# Fitting a helical minibinder to a YdhG-like domain

The binder covered a patch of β-strands and adjoining loops on a YdhG-like domain-containing protein from Alphaproteobacteria. This surface mixes aromatic and aliphatic side chains with several lysines. The 88-residue starting design laid its third helix across the patch, supported by its first helix and C-terminal tail.

Target sequence: MGKTVDDYISGLPAWQASAAQALRADILATGEVVEAMKWGHPVFEAGGPVCLIKAFPKWMTFGFWRGVELKDLDARLGGDNPKMAFIKLSEGEAISAADVARLVRAGVALNREKGDPLKAK

Starting binder: MSRYEREVREYIEDLREVHAEDRRQMLELGNPRLIREFRQLARRFERYERRARRALRRGDRRRVKHYINRMENVLENVLVLLFEIPEQ

This is the structural model for those sequences.
């Protein structure tokens, strides 16, 4: 069958697997999103994609489809995409469960208000 | 070569490996629009890499950090581009 989020995490180096599992747990703890695998990466959805996890060689990316609109909530959101923004985590860095929940809930609220970000007119 | 310079060179090579994997994936998918957009991002990545390496040779750590950040942003945008492919 298809690759699962568990499969994705199990294939990561130790520190990235730990970071991804911690983010995943905090994201799901909101009770507002459903996890899926899209194009080989964990995606969390509520009325469309909300956020994703991607391991790069020396960092983890925690990205939000409507992340530019969320920058006032968390200064770590950056990048140069017109709609998405990303938090980059190096080994030893973490995002608190409260911050994760705040961002995820805000992203879900934006999808509820504005619709699926991939289907924007 | 200093420890700083060696570590930056190794990191740039790590970013190049991601870029190479992205290129293979985009070509394998075979979507002409996706490939066209990827090539625009790839040109930016390669330009920023050249600028980062030049800044490194000049000892300009601020510009090294700037252009490495730009390379990372390109890799994130390639990821965004992939998610725009319609599901089967």
């Amino acid at each position: 069958m298809g690759k699962t989020v568990d499969d994705y995490i199990s294939g990561l180096p130790a520190w990235q697997a730990s970071a991804a599992q911690a983010l995943r747990a905090d994201i799901l703890a909101t009770g507002e999103v459903v996890e899926a695998m899209k194009w080989g990466h964990p995606v969390f959805e509520a009325g469309g994609p909300v956020c994703l996890i991607k391991a790069f060689p020396k960092w983890m990316t925690f990205g939000f489809w409507r992340g530019v609109e969320l920058k006032d909530l968390d200064a770590r959101l950056g990048g140069d995409n017109p709609k998405m923004a990303f938090i980059k985590l190096s080994e030893g860095e973490a995002i608190s469960a409260a911050d994760v929940a705040r961002l995820v809930r805000a992203g879900v609220a934006l999808n509820r208000e504005k619709g699926d970000p991939l289907k924007a007119k | 070569m200093s420890r700083y310079e060696r570590e930056v060179r190794e990191y740039i090579e790590d970013l190049r490996e991601v870029h190479a994997e992205d290129r293979r994936q985009m070509l394998e998918l075979g979507n002409p629009r996706l490939i066209r957009e990827f090539r625009q991002l790839a040109r930016r990545f390669e330009r920023y890499e050249r600028r980062a390496r030049r800044a490194l040779r000049r000892g300009d750590r601020r510009r090294v950090k700037h252009y490495i950040n730009r390379m990372e942003n390109v890799l994130e945008n390639v990821l965004v581009l992939l998610f725009e492919i319609p599901e089967q």

All structures and outcomes here came from computation, and none was measured experimentally. Each variant was made by substitution in the current lead, the best binder design up to that point.

## 1. F83M

F83M gave a predicted gain in binding and became the current lead. On helix 3, the phenylalanine had touched target K38, W39, V43, L52 and W65. Methionine gave up K38 and V43 but reached target M84, so its flexible chain may have fitted this hydrophobic cluster more easily than a rigid ring.

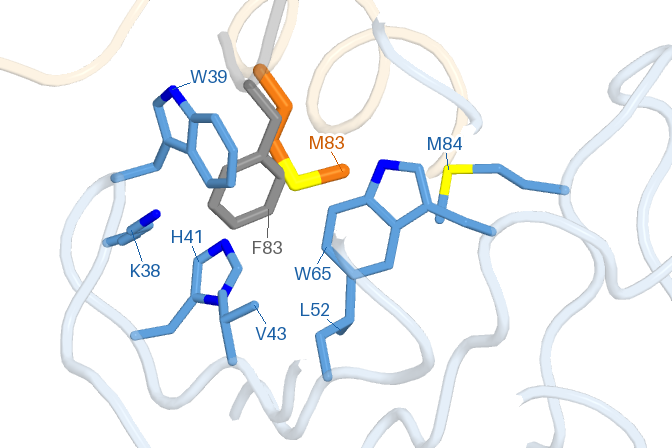
F83M is shown with the old side chain in gray, the new one in orange, and target residues including W39, L52, W65 and M84 in blue. The close-ups each come from a single predicted structure, whose polar contacts are dashed; the description keeps to bonds found in a majority of the models.

## 2. V80M

V80M left predicted affinity about level and was not kept. Both side chains reached from helix 3 to target N81, M84 and F86, so the extra length found no new partner.

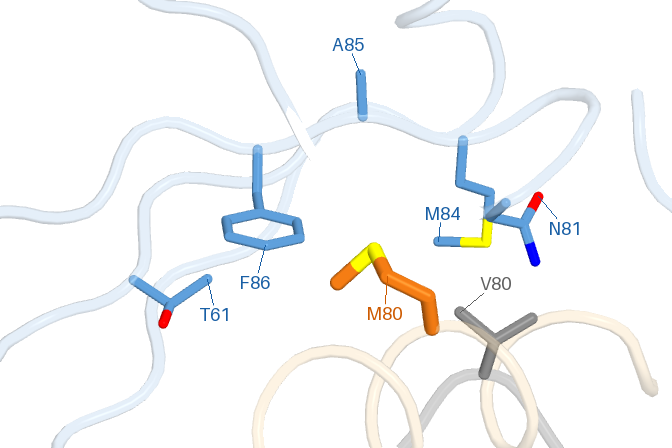
V80M is shown beside target N81, M84 and F86.

## 3. I85L

I85L made no appreciable difference to predicted binding, and isoleucine stayed. This tail residue hydrogen-bonded to target W39 through its backbone, which leucine did too.

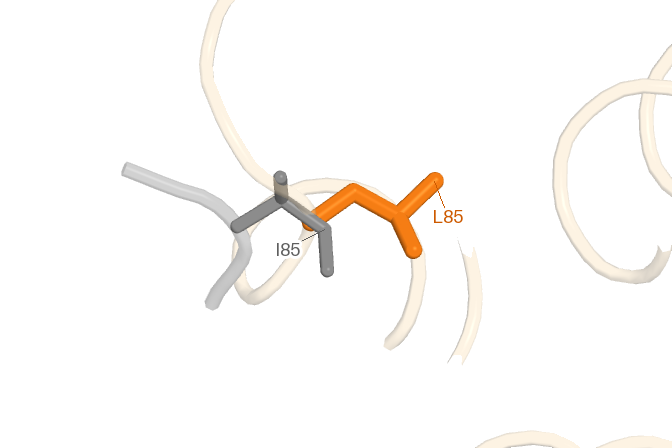
I85L is shown with no target residue close enough to draw.

## 4. E76K and V80T

Together, E76K and V80T caused a large predicted loss and were discarded. On helix 3, lysine kept the glutamate's contact with target F86, while threonine lost the valine's. Binder N69 and N73 also lost their hydrogen bonds to target K88. Repulsion between the lysines or added polarity at position 80 could have been responsible, but neither substitution was tested alone.

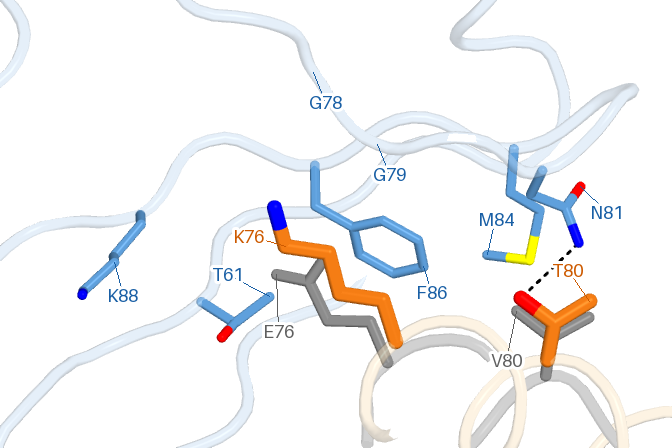
E76K and V80T are shown near target N81, M84, F86 and K88.

## 5. E76F and V80W

Predicted affinity fell with E76F plus V80W, so neither was retained. Phenylalanine added contacts with target F56, W59 and T61, and tryptophan traded target F86 for L52, G63 and W65. However, binder N69 and N73 lost their hydrogen bonds to target K88. The two bulky rings may have shifted the helix despite touching more of the surface.

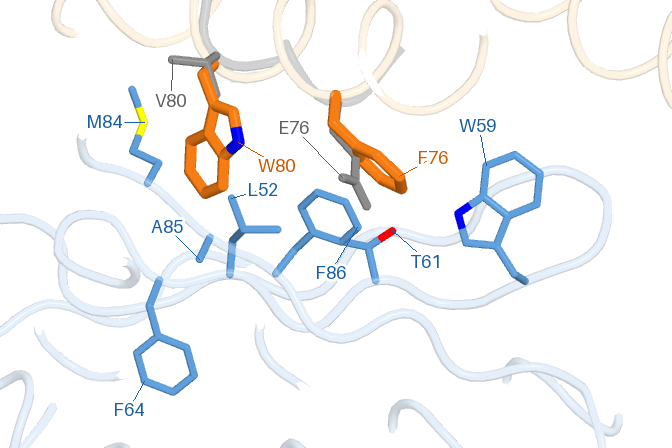
E76F and V80W are shown among target L52, W59, T61, M84 and F86.

## 6. N77F

N77F was neutral for predicted binding and was not adopted. The helix 3 asparagine had hydrogen-bonded to target D80 and N81. Phenylalanine rested against the same loop residues, perhaps making up in surface contact for the missing bonds.

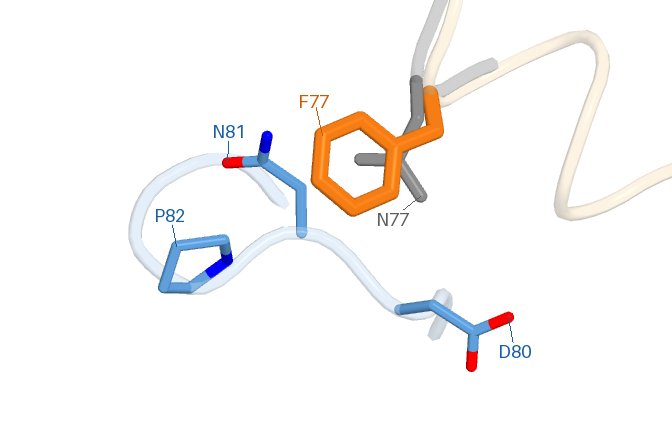
N77F is shown beside target D80, N81 and P82.

## 7. L79M

With L79M, predicted affinity held steady and the current lead stood. Leucine on helix 3 had touched target H41, L52 and K54. Methionine exchanged H41 for target F56 and F86, apparently an even trade between similarly sized hydrophobic residues.

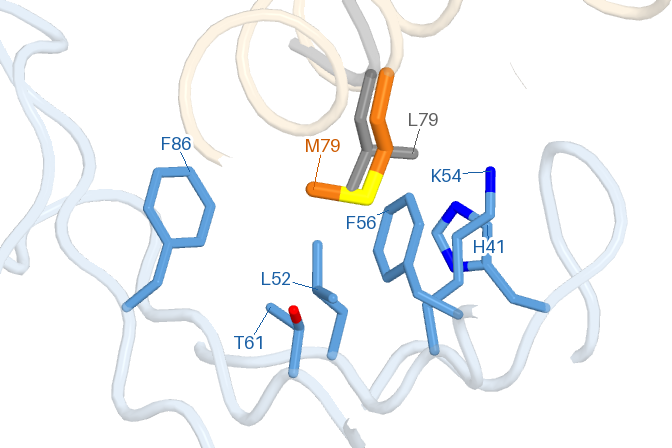
L79M is shown with target H41, L52, K54, F56 and F86.

## 8. M83W

M83W produced a poorer predicted binder, so methionine remained. Tryptophan reached target K38, V43 and L118 and hydrogen-bonded to H41, but lost target L52 and M84. The backbone bond from binder I85 to target W39 also disappeared. The indole was probably too large to sit where methionine had.

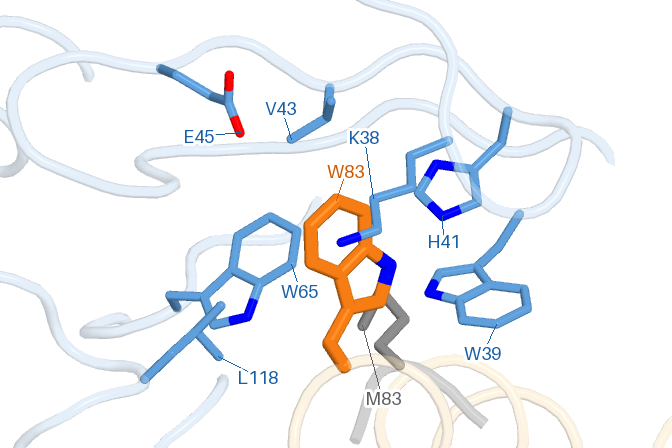
M83W is shown among target K38, W39, H41, V43, W65 and L118.

## 9. I85V

Predicted binding was essentially unchanged by I85V, which was set aside. Valine preserved the backbone hydrogen bond to target W39, again suggesting that the choice of aliphatic side chain mattered little here.

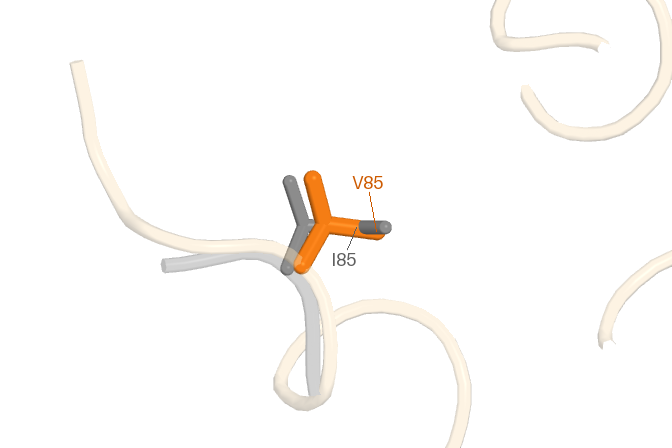
I85V is shown without target residues, none being near enough to draw.

## 10. N73D

N73D brought neither a predicted gain nor a loss, and asparagine stayed. Its hydrogen bond from helix 3 to target K88 became a salt bridge, and binder R44 formed another with target D80. Exposed ion pairs compete with water, which may explain the lack of benefit.

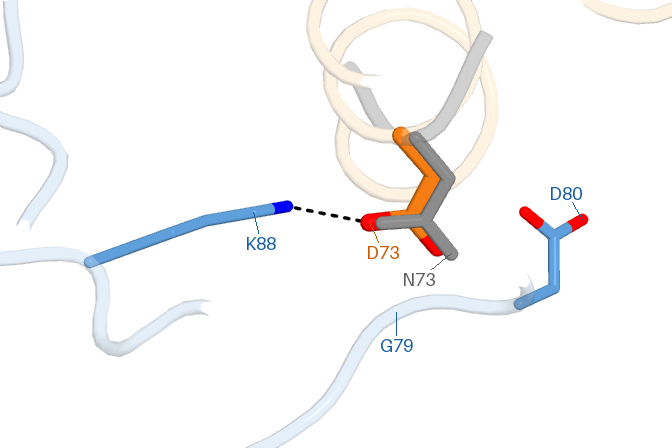
N73D is shown near target G79, D80 and K88.

## 11. L79A

L79A was predicted to diminish binding and was dropped. Alanine still touched target K54 but could not reach H41 or L52. Since methionine had been tolerated, this position seemed to need a hydrophobic side chain long enough to meet the strands.

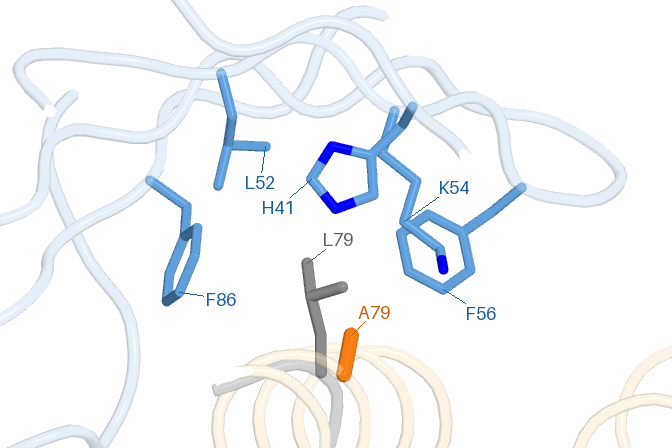
L79A is shown opposite target H41, L52 and K54.

## 12. Y11F and E76L

Predicted affinity rose with Y11F and E76L, and both entered the current lead. On helix 1, phenylalanine kept the tyrosine's contacts with target K58 and W59. Leucine retained target F86 and added F56, although binder N69 and N73 lost their hydrogen bonds to target K88. A nonpolar residue plausibly suited those rings better than a carboxylate, but neither substitution can be credited separately.

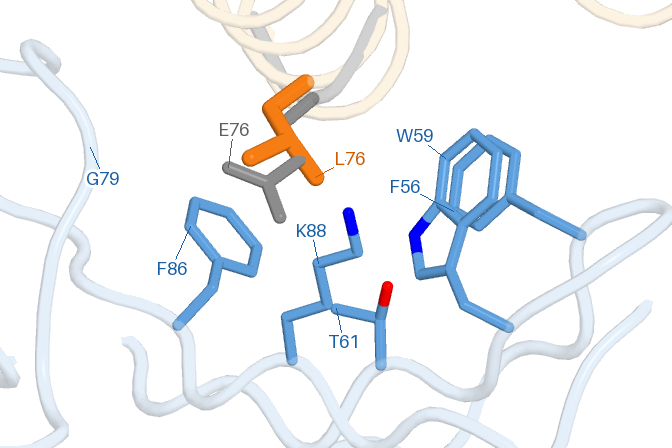
E76L is shown with target F56, W59, T61 and F86.

## 13. N73P and L76A

Combining N73P with L76A led to a predicted loss, and the pair was rejected. Asparagine had touched target D80, and leucine target F56 and F86, whereas neither replacement made a lasting contact. Proline may have distorted helix 3, alanine may have left a gap, or both.

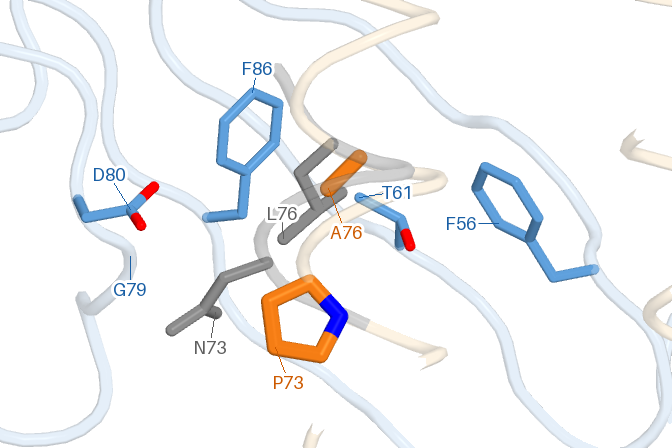
N73P and L76A are shown near target F56, D80 and F86.

## 14. E72Q

E72Q was predicted to boost binding and was carried forward. Glutamine on helix 3 stayed against target W59 and K88, though without the glutamate's salt bridge. Binder N69 and N73 regained their hydrogen bonds to K88, and binder L76 reached W59. Removing the charge may have freed the lysine to engage the asparagines.

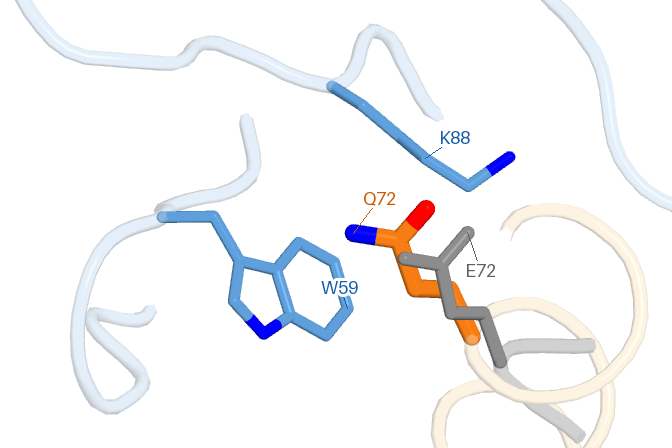
E72Q is shown beside target W59 and K88.

## 15. E87F

E87F yielded a comparable predicted binder and was not kept. The tail glutamate had touched target K38 and W39 and hydrogen-bonded to the W39 backbone. Phenylalanine lost that bond but kept both neighbours and added target M37, which may have compensated.

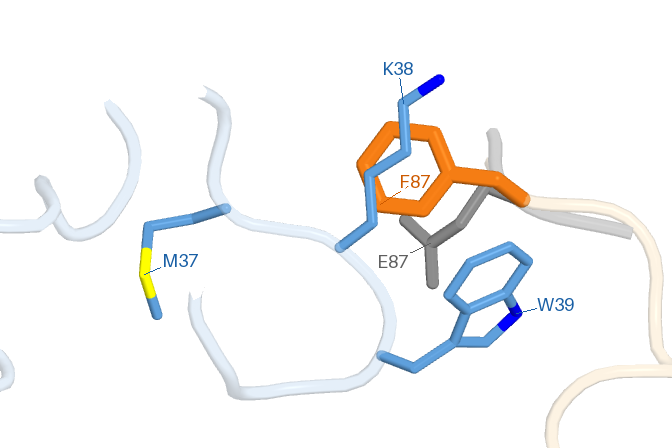
E87F is shown alongside target M37, K38 and W39.

## 16. E87I

Predicted affinity stayed about the same with E87I, so glutamate remained. Isoleucine lay against target K38 and W39 without the hydrogen bond, suggesting that this bond and the negative charge were dispensable.

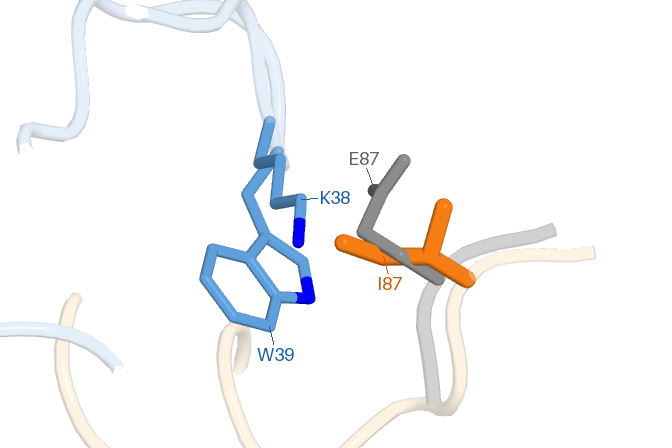
E87I is shown next to target K38 and W39.

## 17. V18M and I85F

The variant carrying V18M and I85F was a poorer predicted binder and was discarded. Methionine on helix 1 touched target F56 and P57 as valine had, and phenylalanine kept the backbone bond to target W39. Binder L76 lost target W59 while binder L79 gained target L52. These small shifts did not clearly explain the result.

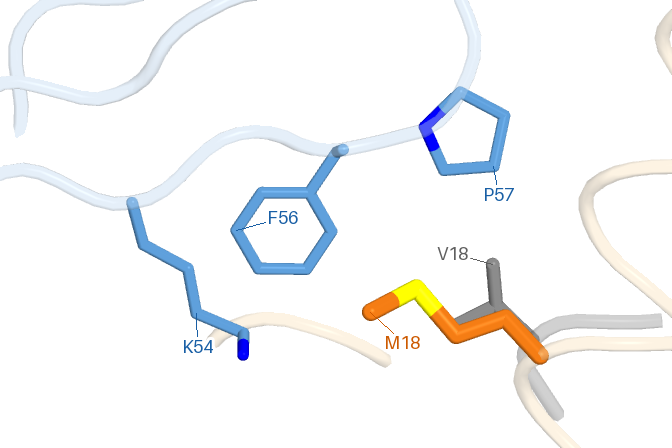
V18M is shown near target K54, F56 and P57.

## What this target wants from a binder

Variant 14 was the best design overall. It carried Y11F, E72Q, E76L and F83M, which together gave a large predicted gain over the start, and its interface was modelled with confidence.

Final binder: MSRYEREVREFIEDLREVHAEDRRQMLELGNPRLIREFRQLARRFERYERRARRALRRGDRRRVKHYINRMQNVLLNVLVLLMEIPEQ

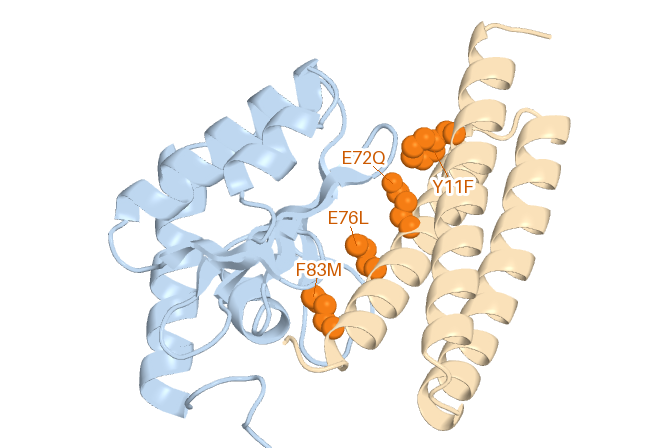
The final complex is shown with the target in pale blue, the binder in pale orange, and Y11F, E72Q, E76L and F83M as orange spheres.

The predictions favored medium-sized hydrophobic side chains along helix 3. Binder L76 covered target F56, W59, T61 and F86, binder V80 met target M84 and F86, and binder M83 sat among target W39, L52, W65 and M84. Position 79 worked with leucine or methionine, and position 80 with valine or methionine. From helix 1, F11, L15 and V18 covered the target stretch from F56 to W59, while binder D14 paired with target K58.

Around this core, the favored design used neutral polar residues: binder N69, Q72 and N73 at target K88, and binder N77 at target D80 and N81. Glutamine was preferred to glutamate at 72, whereas 73 tolerated aspartate and 77 phenylalanine. The tail held target W39 through the backbone at position 85 and accepted varied side chains at 87.

The predictions argued against aromatic rings at 83 and alanine at 79. They also disfavored E76K with V80T most strongly, along with E76F with V80W, N73P with L76A, and V18M with I85F, each judged only as a pair. Matching side-chain size and polarity to the surface appeared to matter more than adding contacts or salt bridges.